Lecture notes: an antibody Fv against a bacterial I36-family protein

The landmark of this site is a tryptophan on the target, a broad aromatic surface with a flexible glycine, a glutamine and an arginine close by in sequence. The target is a peptidase inhibitor family I36 protein from Streptomyces luteireticuli, and the sequence shown may be one domain of it. The binder is an antibody Fv, with a heavy chain (HC) and a light chain (LC). Every structure and every binding outcome below comes from computation; none was measured.

Target sequence: MRVGFARLATCAGAVALLAGLSATSATATARVAPDSGDCRQGEFCLWDDADYQGRFGFFTSQVANLRQNGLNDNVSSVINKTDRSWCLYRDADFSGEYRVIRPGQWVPNLRNSTWGFNDMASSARPC

Starting binder sequence: VH: QVQLKQSDAELVKPGASVKISCKASGYAIDDNPLHWVKQKPEQGLDWIGYINLRFGLLKYNEKFKDKVTLTADKSSSTASMHLNSLTSEDSAVYFCKREEKNITYWGQGTTLTVSS VL: DILMTQSHKFMSTSVGDRVSITCKASQDIFHLLAWYQQKPGRSPKVLIYSASNRFTGVPDRFTGSGSGTDFTLTISNVQSEDLTDYFCQQYLGVQQTFGVGTKLELK

Predicted complex (target, then binder):
């Protein structure tokens, strides 16, 4: 389930493209984005469980308080598919200790000793 | 230990094409984004572009987009940079570098000399 | 493009001295700056990341400071092996840009 910004899930595109291997009736005129924890190009993506599992939030602009997405102090994995660095902050409103997630980077588990930031994020923004 | 081993120095004629490779060891090539950088004597470094094989992300510095093609092959753990239509302005040391979290690892560099 | 300016191409110093190398960004890059050391014929070696964090194994005499647009690498108690090239790099976005470098020389 996608959390955060409401978006139309274009089909099945991957599955409908792959199911387009099998589902010959799909048309290009009405695509709905995949409804998954899938992080798309241009998105900064957060999950409340490790390995991109659980509650999912995706962002194209800053989020001052992850509580609105049910992710406050619960973020365990991250993917940055934007072309900007993003900072994950411990406190709301972009304050406190932070970690930088570079463009194209992913973090399967923020508990990893290099990150040491599991279940700590409360806000995030391009930085 | 993560290591990036680049292909040997190249001496080529103007107008030719060349491929510079960067082989990752200790890691799979698709576990980290890989960047390419050009260094000319006394002119500093220019970022060429990057490839993230895992997510299919590819971006070029605008000034190199018609000169360079970046590829990567998971099975050989090798990224490659193809330079076309070489001129003396392409003579430089080329580096691959990878970002892993907050750590950056550099290849040893590949010297390209374009000479008539 | 974000321009990274190092105001001095060359700086003279003596072993044991303290020297500061500056780098200015043409726009706010927050703390997204790295400092590198490069010896002739070798690849760059990262010294500082995120403006002030020393990379593993880098001696305590190397200190990074600054944020926003103005950044400084300070080398206290300069050693003879420190007499080489230093440059900064911004990594605000996917496209990276570099200062042209500052060469430390023996006075």
């Amino acid at each position: 389930m996608r959390v955060g910004f409401a978006r139309l899930a274009t089909c099945a595109g991957a599955v409908a493209l792959l199911a387009g291997l099998s589902a010959t009736s799909a048309t290009a005129t009405a695509r709905v984005a995949p409804d998954s924890g899938d992080c798309r190009q241009g998105e900064f993506c957060l999950w409340d469980d490790a390995d991109y599992q659980g509650r999912f939030g995706f962002f194209t602009s800053q989020v001052a308080n992850l509580r609105q997405n049910g992710l406050n102090d619960n973020v365990s994995s991250v993917i940055n598919k934007t072309d900007r660095s993003w900072c994950l902050y411990r406190d709301a409103d972009f304050s406190g200790e932070y970690r930088v997630i570079r463009p194209g980077q992913w973090v399967p588990n923020l508990r990893n000793s290099t990150w040491g930031f599991n279940d700590m994020a409360s806000s995030a923004r391009p930085c | 230990q993560v290591q990036l081993k680049q292909s040997d120095a190249e001496l080529v004629k103007p107008g030719a094409s060349v491929k510079i490779s960067c082989k990752a060891s200790g890691y799979a090539i698709d576990d980290n984004p890989l960047h390419w950088v050009k260094q000319k004597p006394e002119q500093g470094l220019d970022w060429i572009g990057y490839i993230n094989l895992r997510f299919g992300l590819l971006k070029y510095n605008e000034k190199f987009k018609d000169k360079v093609t970046l590829t990567a092959d998971k099975s050989s753990s090798t990224a490659s940079m193809h330079l076309n239509s070489l001129t003396s302005e392409d003579s430089a040391v080329y580096f691959c570098k990878r970002e892993e979290k907050n750590i950056t690892y550099w290849g040893q560099g590949t010297t390209l000399t374009v000479s008539s | 493009d974000i321009l990274m300016t190092q105001s001095h191409k060359f700086m003279s110093t003596s072993v044991g001295d303290r020297v500061s190398i500056t780098c200015k960004a043409s726009q706010d890059i927050f703390h997204l700056l790295a400092w590198y050391q490069q010896k002739p014929g070798r690849s760059p070696k990262v010294l500082i990341y995120s403006a002030s964090n020393r990379f593993t194994g880098v001696p305590d005499r190397f200190t990074g400071s600054g944020s926003g647009t103005d950044f400084t690498l300070t080398i206290s108690n300069v050693q003879s092996e420190d007499l080489t090239d230093y440059f900064c790099q911004q990594y605000l976005g996917v496209q990276q840009t570099f200062g042209v470098g500052t060469k430390l020389e023996l006075k």

Residues are numbered sequentially along each chain, so antibody numbers may differ from standard schemes. The landmark is target Trp106. In the starting design, HC Arg54 and HC Phe55 pack against it, and Phe55 also covers target Ile79 and Lys81. Charge pairs sit on either side: HC Lys59 with target Asp83, and HC Glu99 with target Arg102. The LC lies along target Ser85, Val100, Arg102 and Cys127. Each trial is compared with the best design so far, called the reference.

Trial 1. Here the replacement Y91L, in the third CDR loop of the LC, is predicted to raise binding. Tyr91 packs on target Arg102, and its backbone hydrogen-bonds to Ser85 and Arg102. Leu91 keeps all of this. Elsewhere, HC Tyr50 now packs on Gly104 and HC Asn52 on Trp106, while HC Leu57 lets go of Gln41. The contacts at position 91 therefore don't explain the gain; perhaps the smaller side chain lets the HC settle a little differently. Y91L enters the reference.

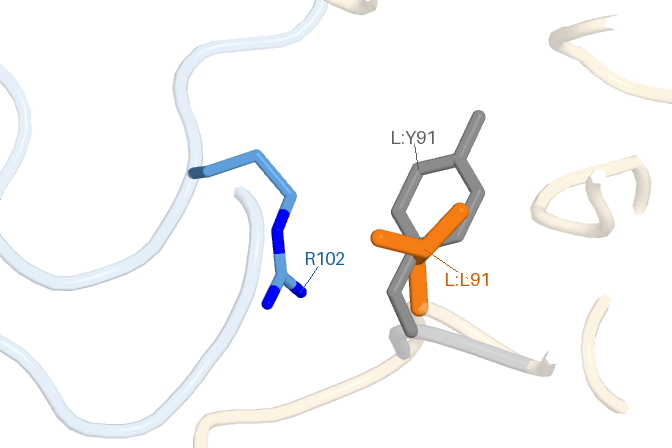
LC Y91L beside target Arg102, with the old side chain in gray, the new one in orange and the target residue in blue. The close-ups each come from a single predicted structure, whose polar contacts are dashed; the text counts only contacts that most of the models share.

Trial 2. Carrying F55W, in the second CDR loop of the HC, the complex with the target is predicted to be about as stable as the reference. Phe55 packs on target Tyr52, Ile79, Lys81 and Trp106, and Trp55 covers the same four residues. The likely reason for the level result is that one aromatic ring system stands in for another. The reference stays as it was, with Phe55.

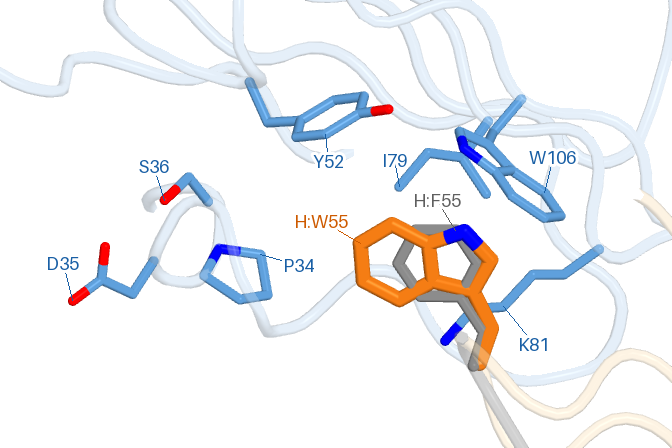
HC F55W near target Tyr52, Ile79, Lys81 and Trp106.

Trial 3. The N52Y variant of the HC is predicted to bind the target far less tightly than the reference. Asn52 uses its side chain to hydrogen-bond to the backbone of target Gly104, and it also packs on Trp106. With Tyr52 in the binder, the model settles on no reliable placement, so no new contacts can be read. One inference is that tyrosine is too bulky for a spot that suits a small polar side chain. Asn52 stays.

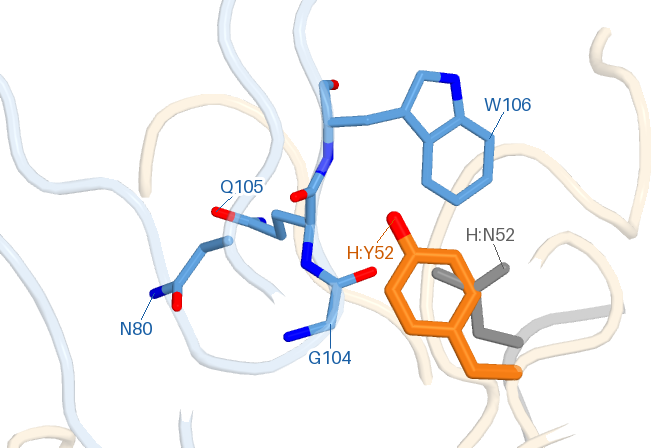
HC N52Y laid onto the earlier design's pose, near target Gly104, Gln105 and Trp106.

Trial 4. Here F55W in the HC and V94L in the LC, made together, are predicted to raise binding by a large margin. Trp55 keeps the contacts of Phe55 and adds target Ser36. LC Val94 packs on target Asp83 and Pro103 and shares a backbone-to-backbone hydrogen bond with Asp83; Leu94 keeps the packing but not that bond. The binder also shifts on the target. HC Lys59 now packs on Asp83, the HC Lys101 backbone and the HC Asn102 side chain hydrogen-bond to Arg102, and Lys101 moves away from the like charge of target Arg99. HC Pro33 gives up Gly104 and Gln105. Since F55W alone was neutral, the gain probably needs V94L, either by itself or in partnership; V94L was not tried alone. Both replacements enter the reference.

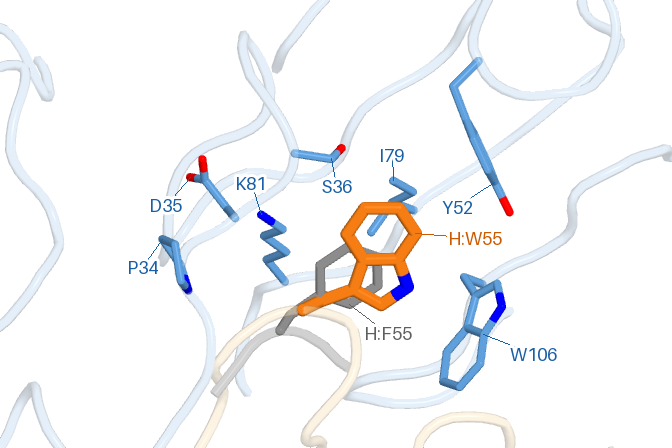
HC F55W near target Ser36, Tyr52, Ile79, Lys81 and Trp106.

Trial 5. Carrying D30N and L53I, both in the HC, the complex is predicted to be far less stable than the reference. Asp30 has only marginal contact with target Trp106, and Asn30 has none that lasts; position 53 has no steady contact before or after. The visible changes lie elsewhere, in a shifted pose: HC Pro33 and Arg54 leave Trp106, Trp55 leaves Tyr52, and Pro33 gains Gly104. Less cover on the tryptophan fits the loss, but the contacts don't show which replacement causes the shift. Neither is kept.

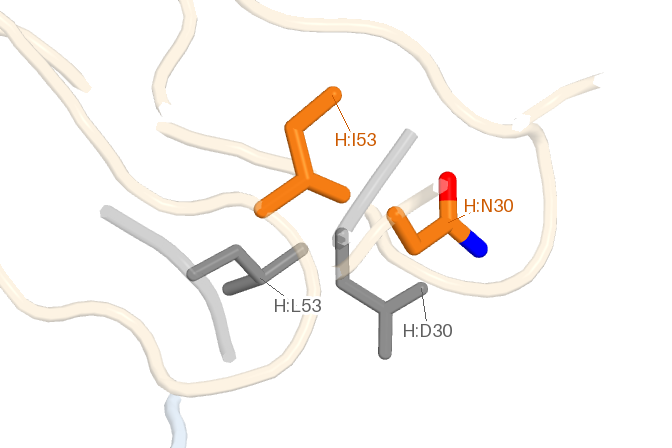
HC D30N and L53I, with the old binder laid onto the new pose; no target residue is close enough to be drawn.

Trial 6. The variant with P33N in the HC and F30L in the LC is predicted to bind the target more tightly than the reference. Pro33 packs on target Trp106, whereas the Asn33 side chain hydrogen-bonds to the backbone of Gly104. LC Phe30 packs on Cys87, Tyr98, Val100 and Cys127; Leu30 stays near the same residues but touches them only lightly. The backbone of HC Trp55 also gains a hydrogen bond to Lys81. The new polar contact at position 33 may help, though the pair was tested together and the credit can't be divided. Both replacements enter the reference.

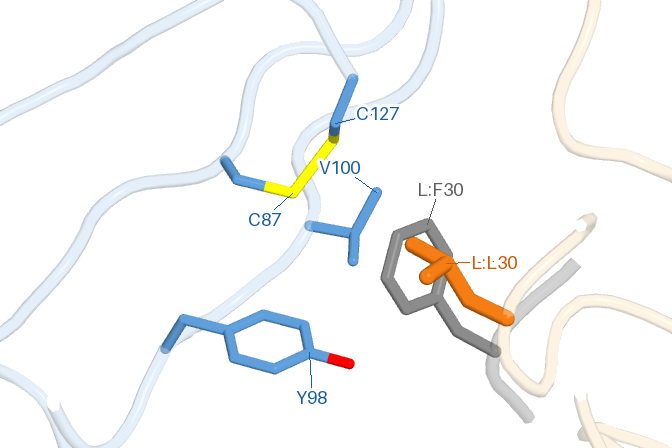
LC F30L near target Cys87, Tyr98, Val100 and Cys127.

Trial 7. Here D30T in the HC and L92I in the LC are predicted to keep binding about steady. Thr30, like Asp30, only grazes target Trp106. LC Ile92 keeps the backbone hydrogen bond to Ser85 and the packing on Cys127, losing just the packing on Ser85. Leucine and isoleucine are similar in size and greasiness, which probably explains why so little changes there. The reference stays as it was.

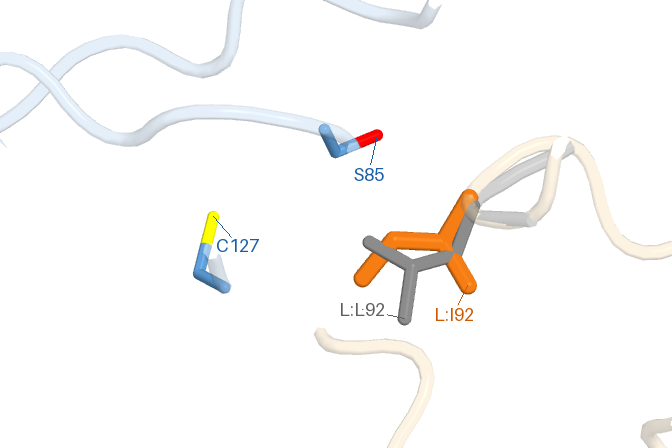
LC L92I near target Ser85 and Cys127.

Trial 8. Carrying N33P and W55F, both in the HC, the complex is predicted to be less stable than the reference. Pro33 packs on target Trp106 again but gives up the side-chain hydrogen bond to the Gly104 backbone. Phe55 still packs on Ile79, Lys81 and Trp106, yet loses Tyr52 and the backbone hydrogen bond to Lys81. HC Lys101 also loses its backbone hydrogen bond to Gln105. The smaller ring of phenylalanine may cover less of the site, but this pair can't show how much each replacement costs. Asn33 and Trp55 stay.

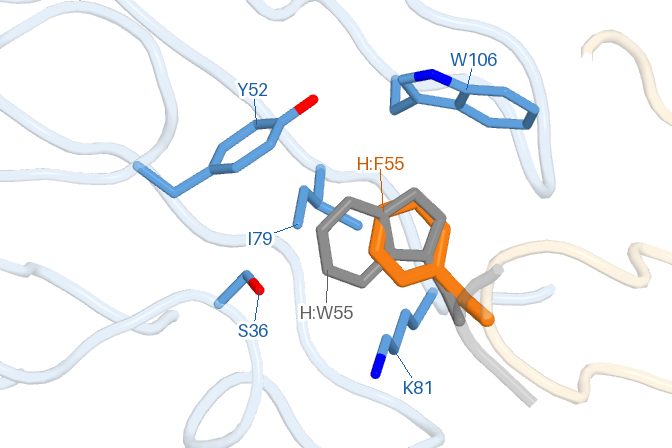
HC W55F near target Tyr52, Ile79, Lys81 and Trp106.

Trial 9. The variant with D30Y and Y50D, both in the HC, is predicted to bind the target far less tightly than the reference. Asp30 makes slight contact with target Trp106, and Tyr50 slight contact with Pro103 and Gly104. The model gives no trustworthy position for either new side chain. Y50D swaps an aromatic ring for a small negative charge, a drastic change that could plausibly do harm, but the two effects remain tangled. Neither is kept.

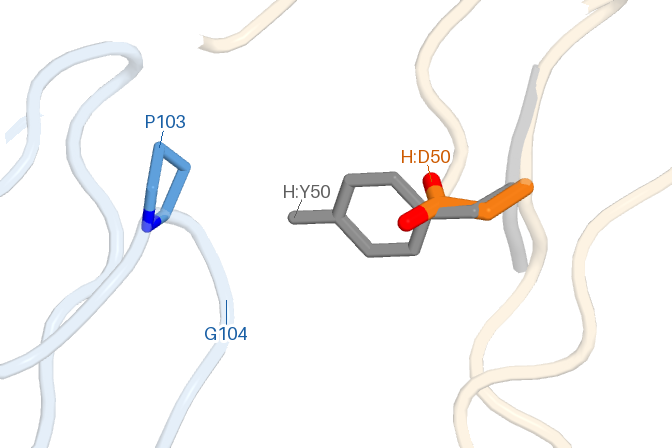
HC Y50D laid onto the earlier design's pose, near target Pro103 and Gly104.

Trial 10. Here N33P in the HC and L94F in the LC are predicted to leave binding roughly level. Pro33 trades the hydrogen bond to the Gly104 backbone for packing on target Trp106. LC Phe94 still packs on Asp83 but no longer on Pro103. Perhaps the packing at position 33 makes up for the lost polar contact, though an offsetting effect from L94F is also possible. The reference keeps Asn33 and Leu94.

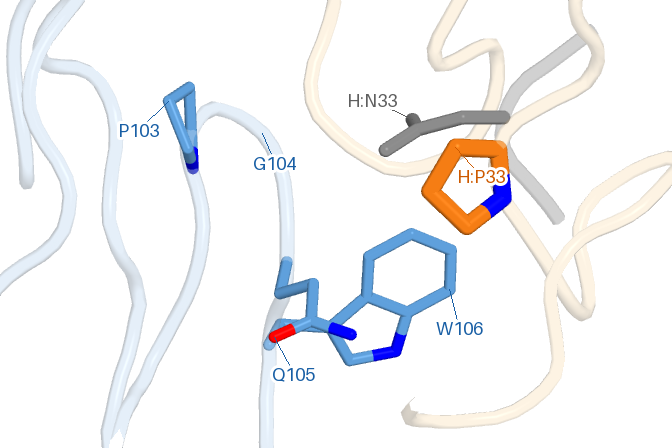
HC N33P near target Pro103, Gly104, Gln105 and Trp106.

Trial 11. Carrying D31E and E99P, both in the HC, the complex is predicted to be far less stable than the reference. Asp31 lies at the edge of target Trp106, while Glu99 forms a salt bridge with target Arg102. Neither new residue can be placed with confidence. D31E keeps the negative charge, but E99P removes one, so the missing partner for Arg102 is the likelier cause. The reference is unchanged.

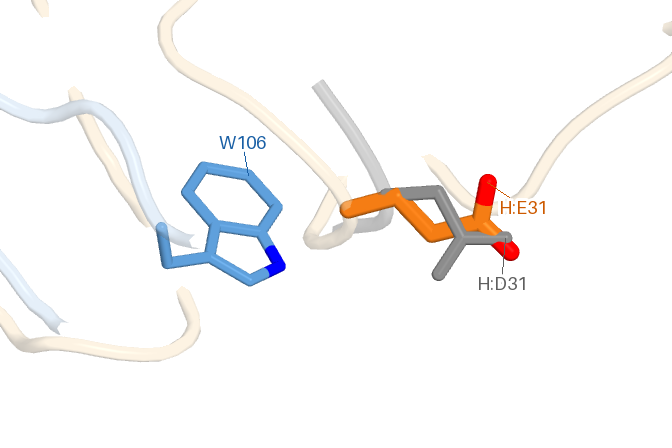
HC D31E laid onto the earlier design's pose, near target Trp106.

Trial 12. The E99I variant of the HC is predicted to bind the target far less tightly than the reference. This replacement stands alone, so the loss belongs to position 99. Glu99 pairs its negative charge with the positive charge of target Arg102. Isoleucine has no charge to offer, which is the probable reason, although the variant's own pose is too uncertain to read. Glu99 stays.

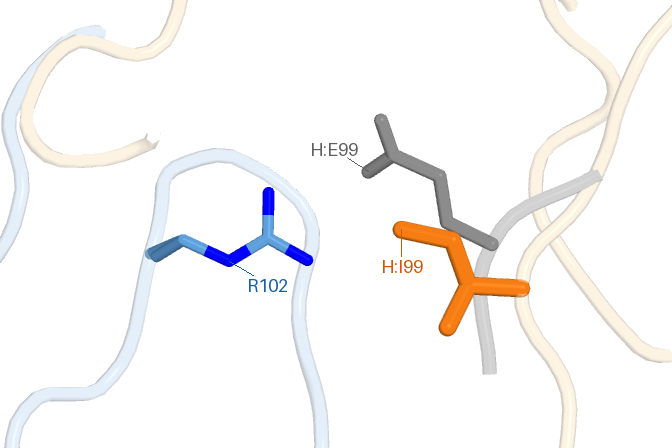
HC E99I laid onto the earlier design's pose, near target Arg102.

Trial 13. Here L57I in the HC and L30R in the LC are predicted to lower binding severely. The binder takes up a different pose. HC Leu57 packs on target Lys81, but Ile57 packs on Arg67. LC Leu30 sits lightly by Cys87, Tyr98, Val100 and Cys127; Arg30 instead meets Asp38, Arg40 and Phe58, with a salt bridge to Glu43 and a like charge close by at Arg40. A charged side chain probably suits the original, mostly nonpolar surroundings poorly, but the pair doesn't separate the two effects. Both leucines stay.

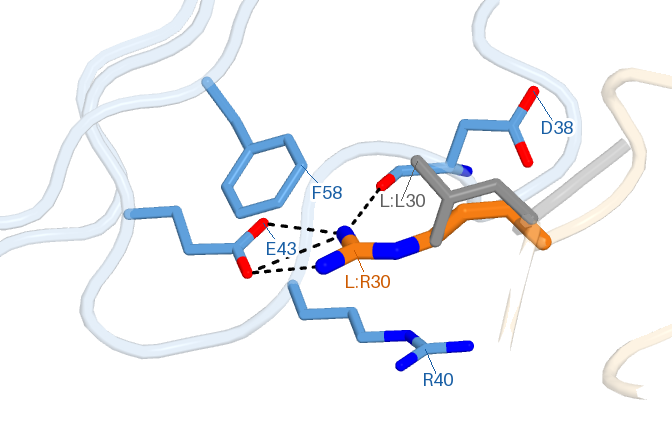
LC L30R, with the old binder laid onto the new pose, near target Asp38, Arg40, Glu43 and Phe58.

Trial 14. Carrying W55M and E99W, both in the HC, the complex is predicted to be far less stable than the reference. Trp55 packs on target Tyr52, Ile79, Lys81 and Trp106, and Glu99 holds its salt bridge with Arg102. Neither replacement has a dependable modelled position. Losing the charge at 99 is again a likely cause, given the earlier single replacement there; what methionine adds to the damage is unknown. The reference keeps Trp55 and Glu99.

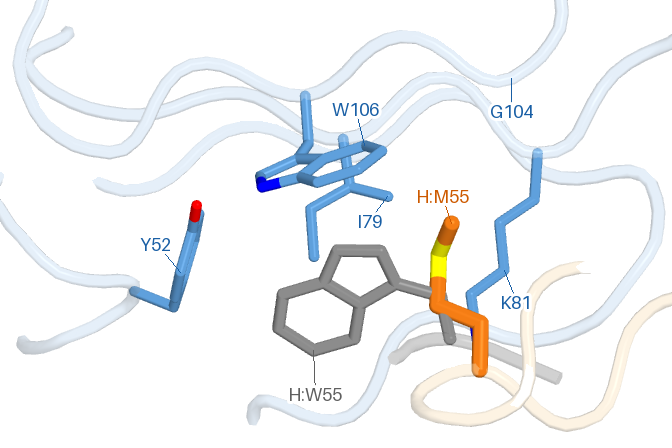
HC W55M laid onto the earlier design's pose, near target Tyr52, Ile79, Lys81, Gly104 and Trp106.

The overall best is therefore the design from trial 6, with P33N and F55W in the HC and F30L, Y91L and V94L in the LC. It is predicted to bind far better than the starting design.

Final binder sequence: VH: QVQLKQSDAELVKPGASVKISCKASGYAIDDNNLHWVKQKPEQGLDWIGYINLRWGLLKYNEKFKDKVTLTADKSSSTASMHLNSLTSEDSAVYFCKREEKNITYWGQGTTLTVSS VL: DILMTQSHKFMSTSVGDRVSITCKASQDILHLLAWYQQKPGRSPKVLIYSASNRFTGVPDRFTGSGSGTDFTLTISNVQSEDLTDYFCQQLLGLQQTFGVGTKLELK

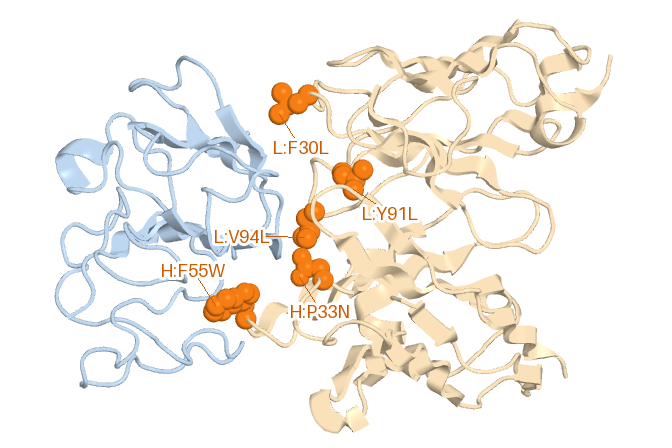
The whole final complex, with the target in pale blue, the binder in pale orange and the side chains that differ from the start as orange spheres.

What does this target want from a binder? The predictions favor a negative charge at HC 99, facing target Arg102; proline, isoleucine and tryptophan there all go with large losses, and isoleucine does so alone. They favor a broad aromatic at HC 55 over Tyr52, Ile79, Lys81 and Trp106. Tryptophan is the present choice, phenylalanine was its equal in an early trial, and methionine remains unresolved. At HC 52 they favor the small, polar asparagine by Gly104 and warn against tyrosine. HC 33 seems to accept either asparagine or proline.

On the LC, leucine serves well at 91 and 94, where it packs on Arg102 and on Asp83 with Pro103. Leucine or isoleucine appears to suit 92, beside Cys127. At LC 30 a nonpolar side chain looks safer than arginine, though that warning comes from a paired trial. HC Lys59, opposite Asp83, was never varied and is worth keeping for its charge. HC 30 and 31 touch the target only lightly, yet several pairs that included them failed, so they call for single replacements before any rule is drawn.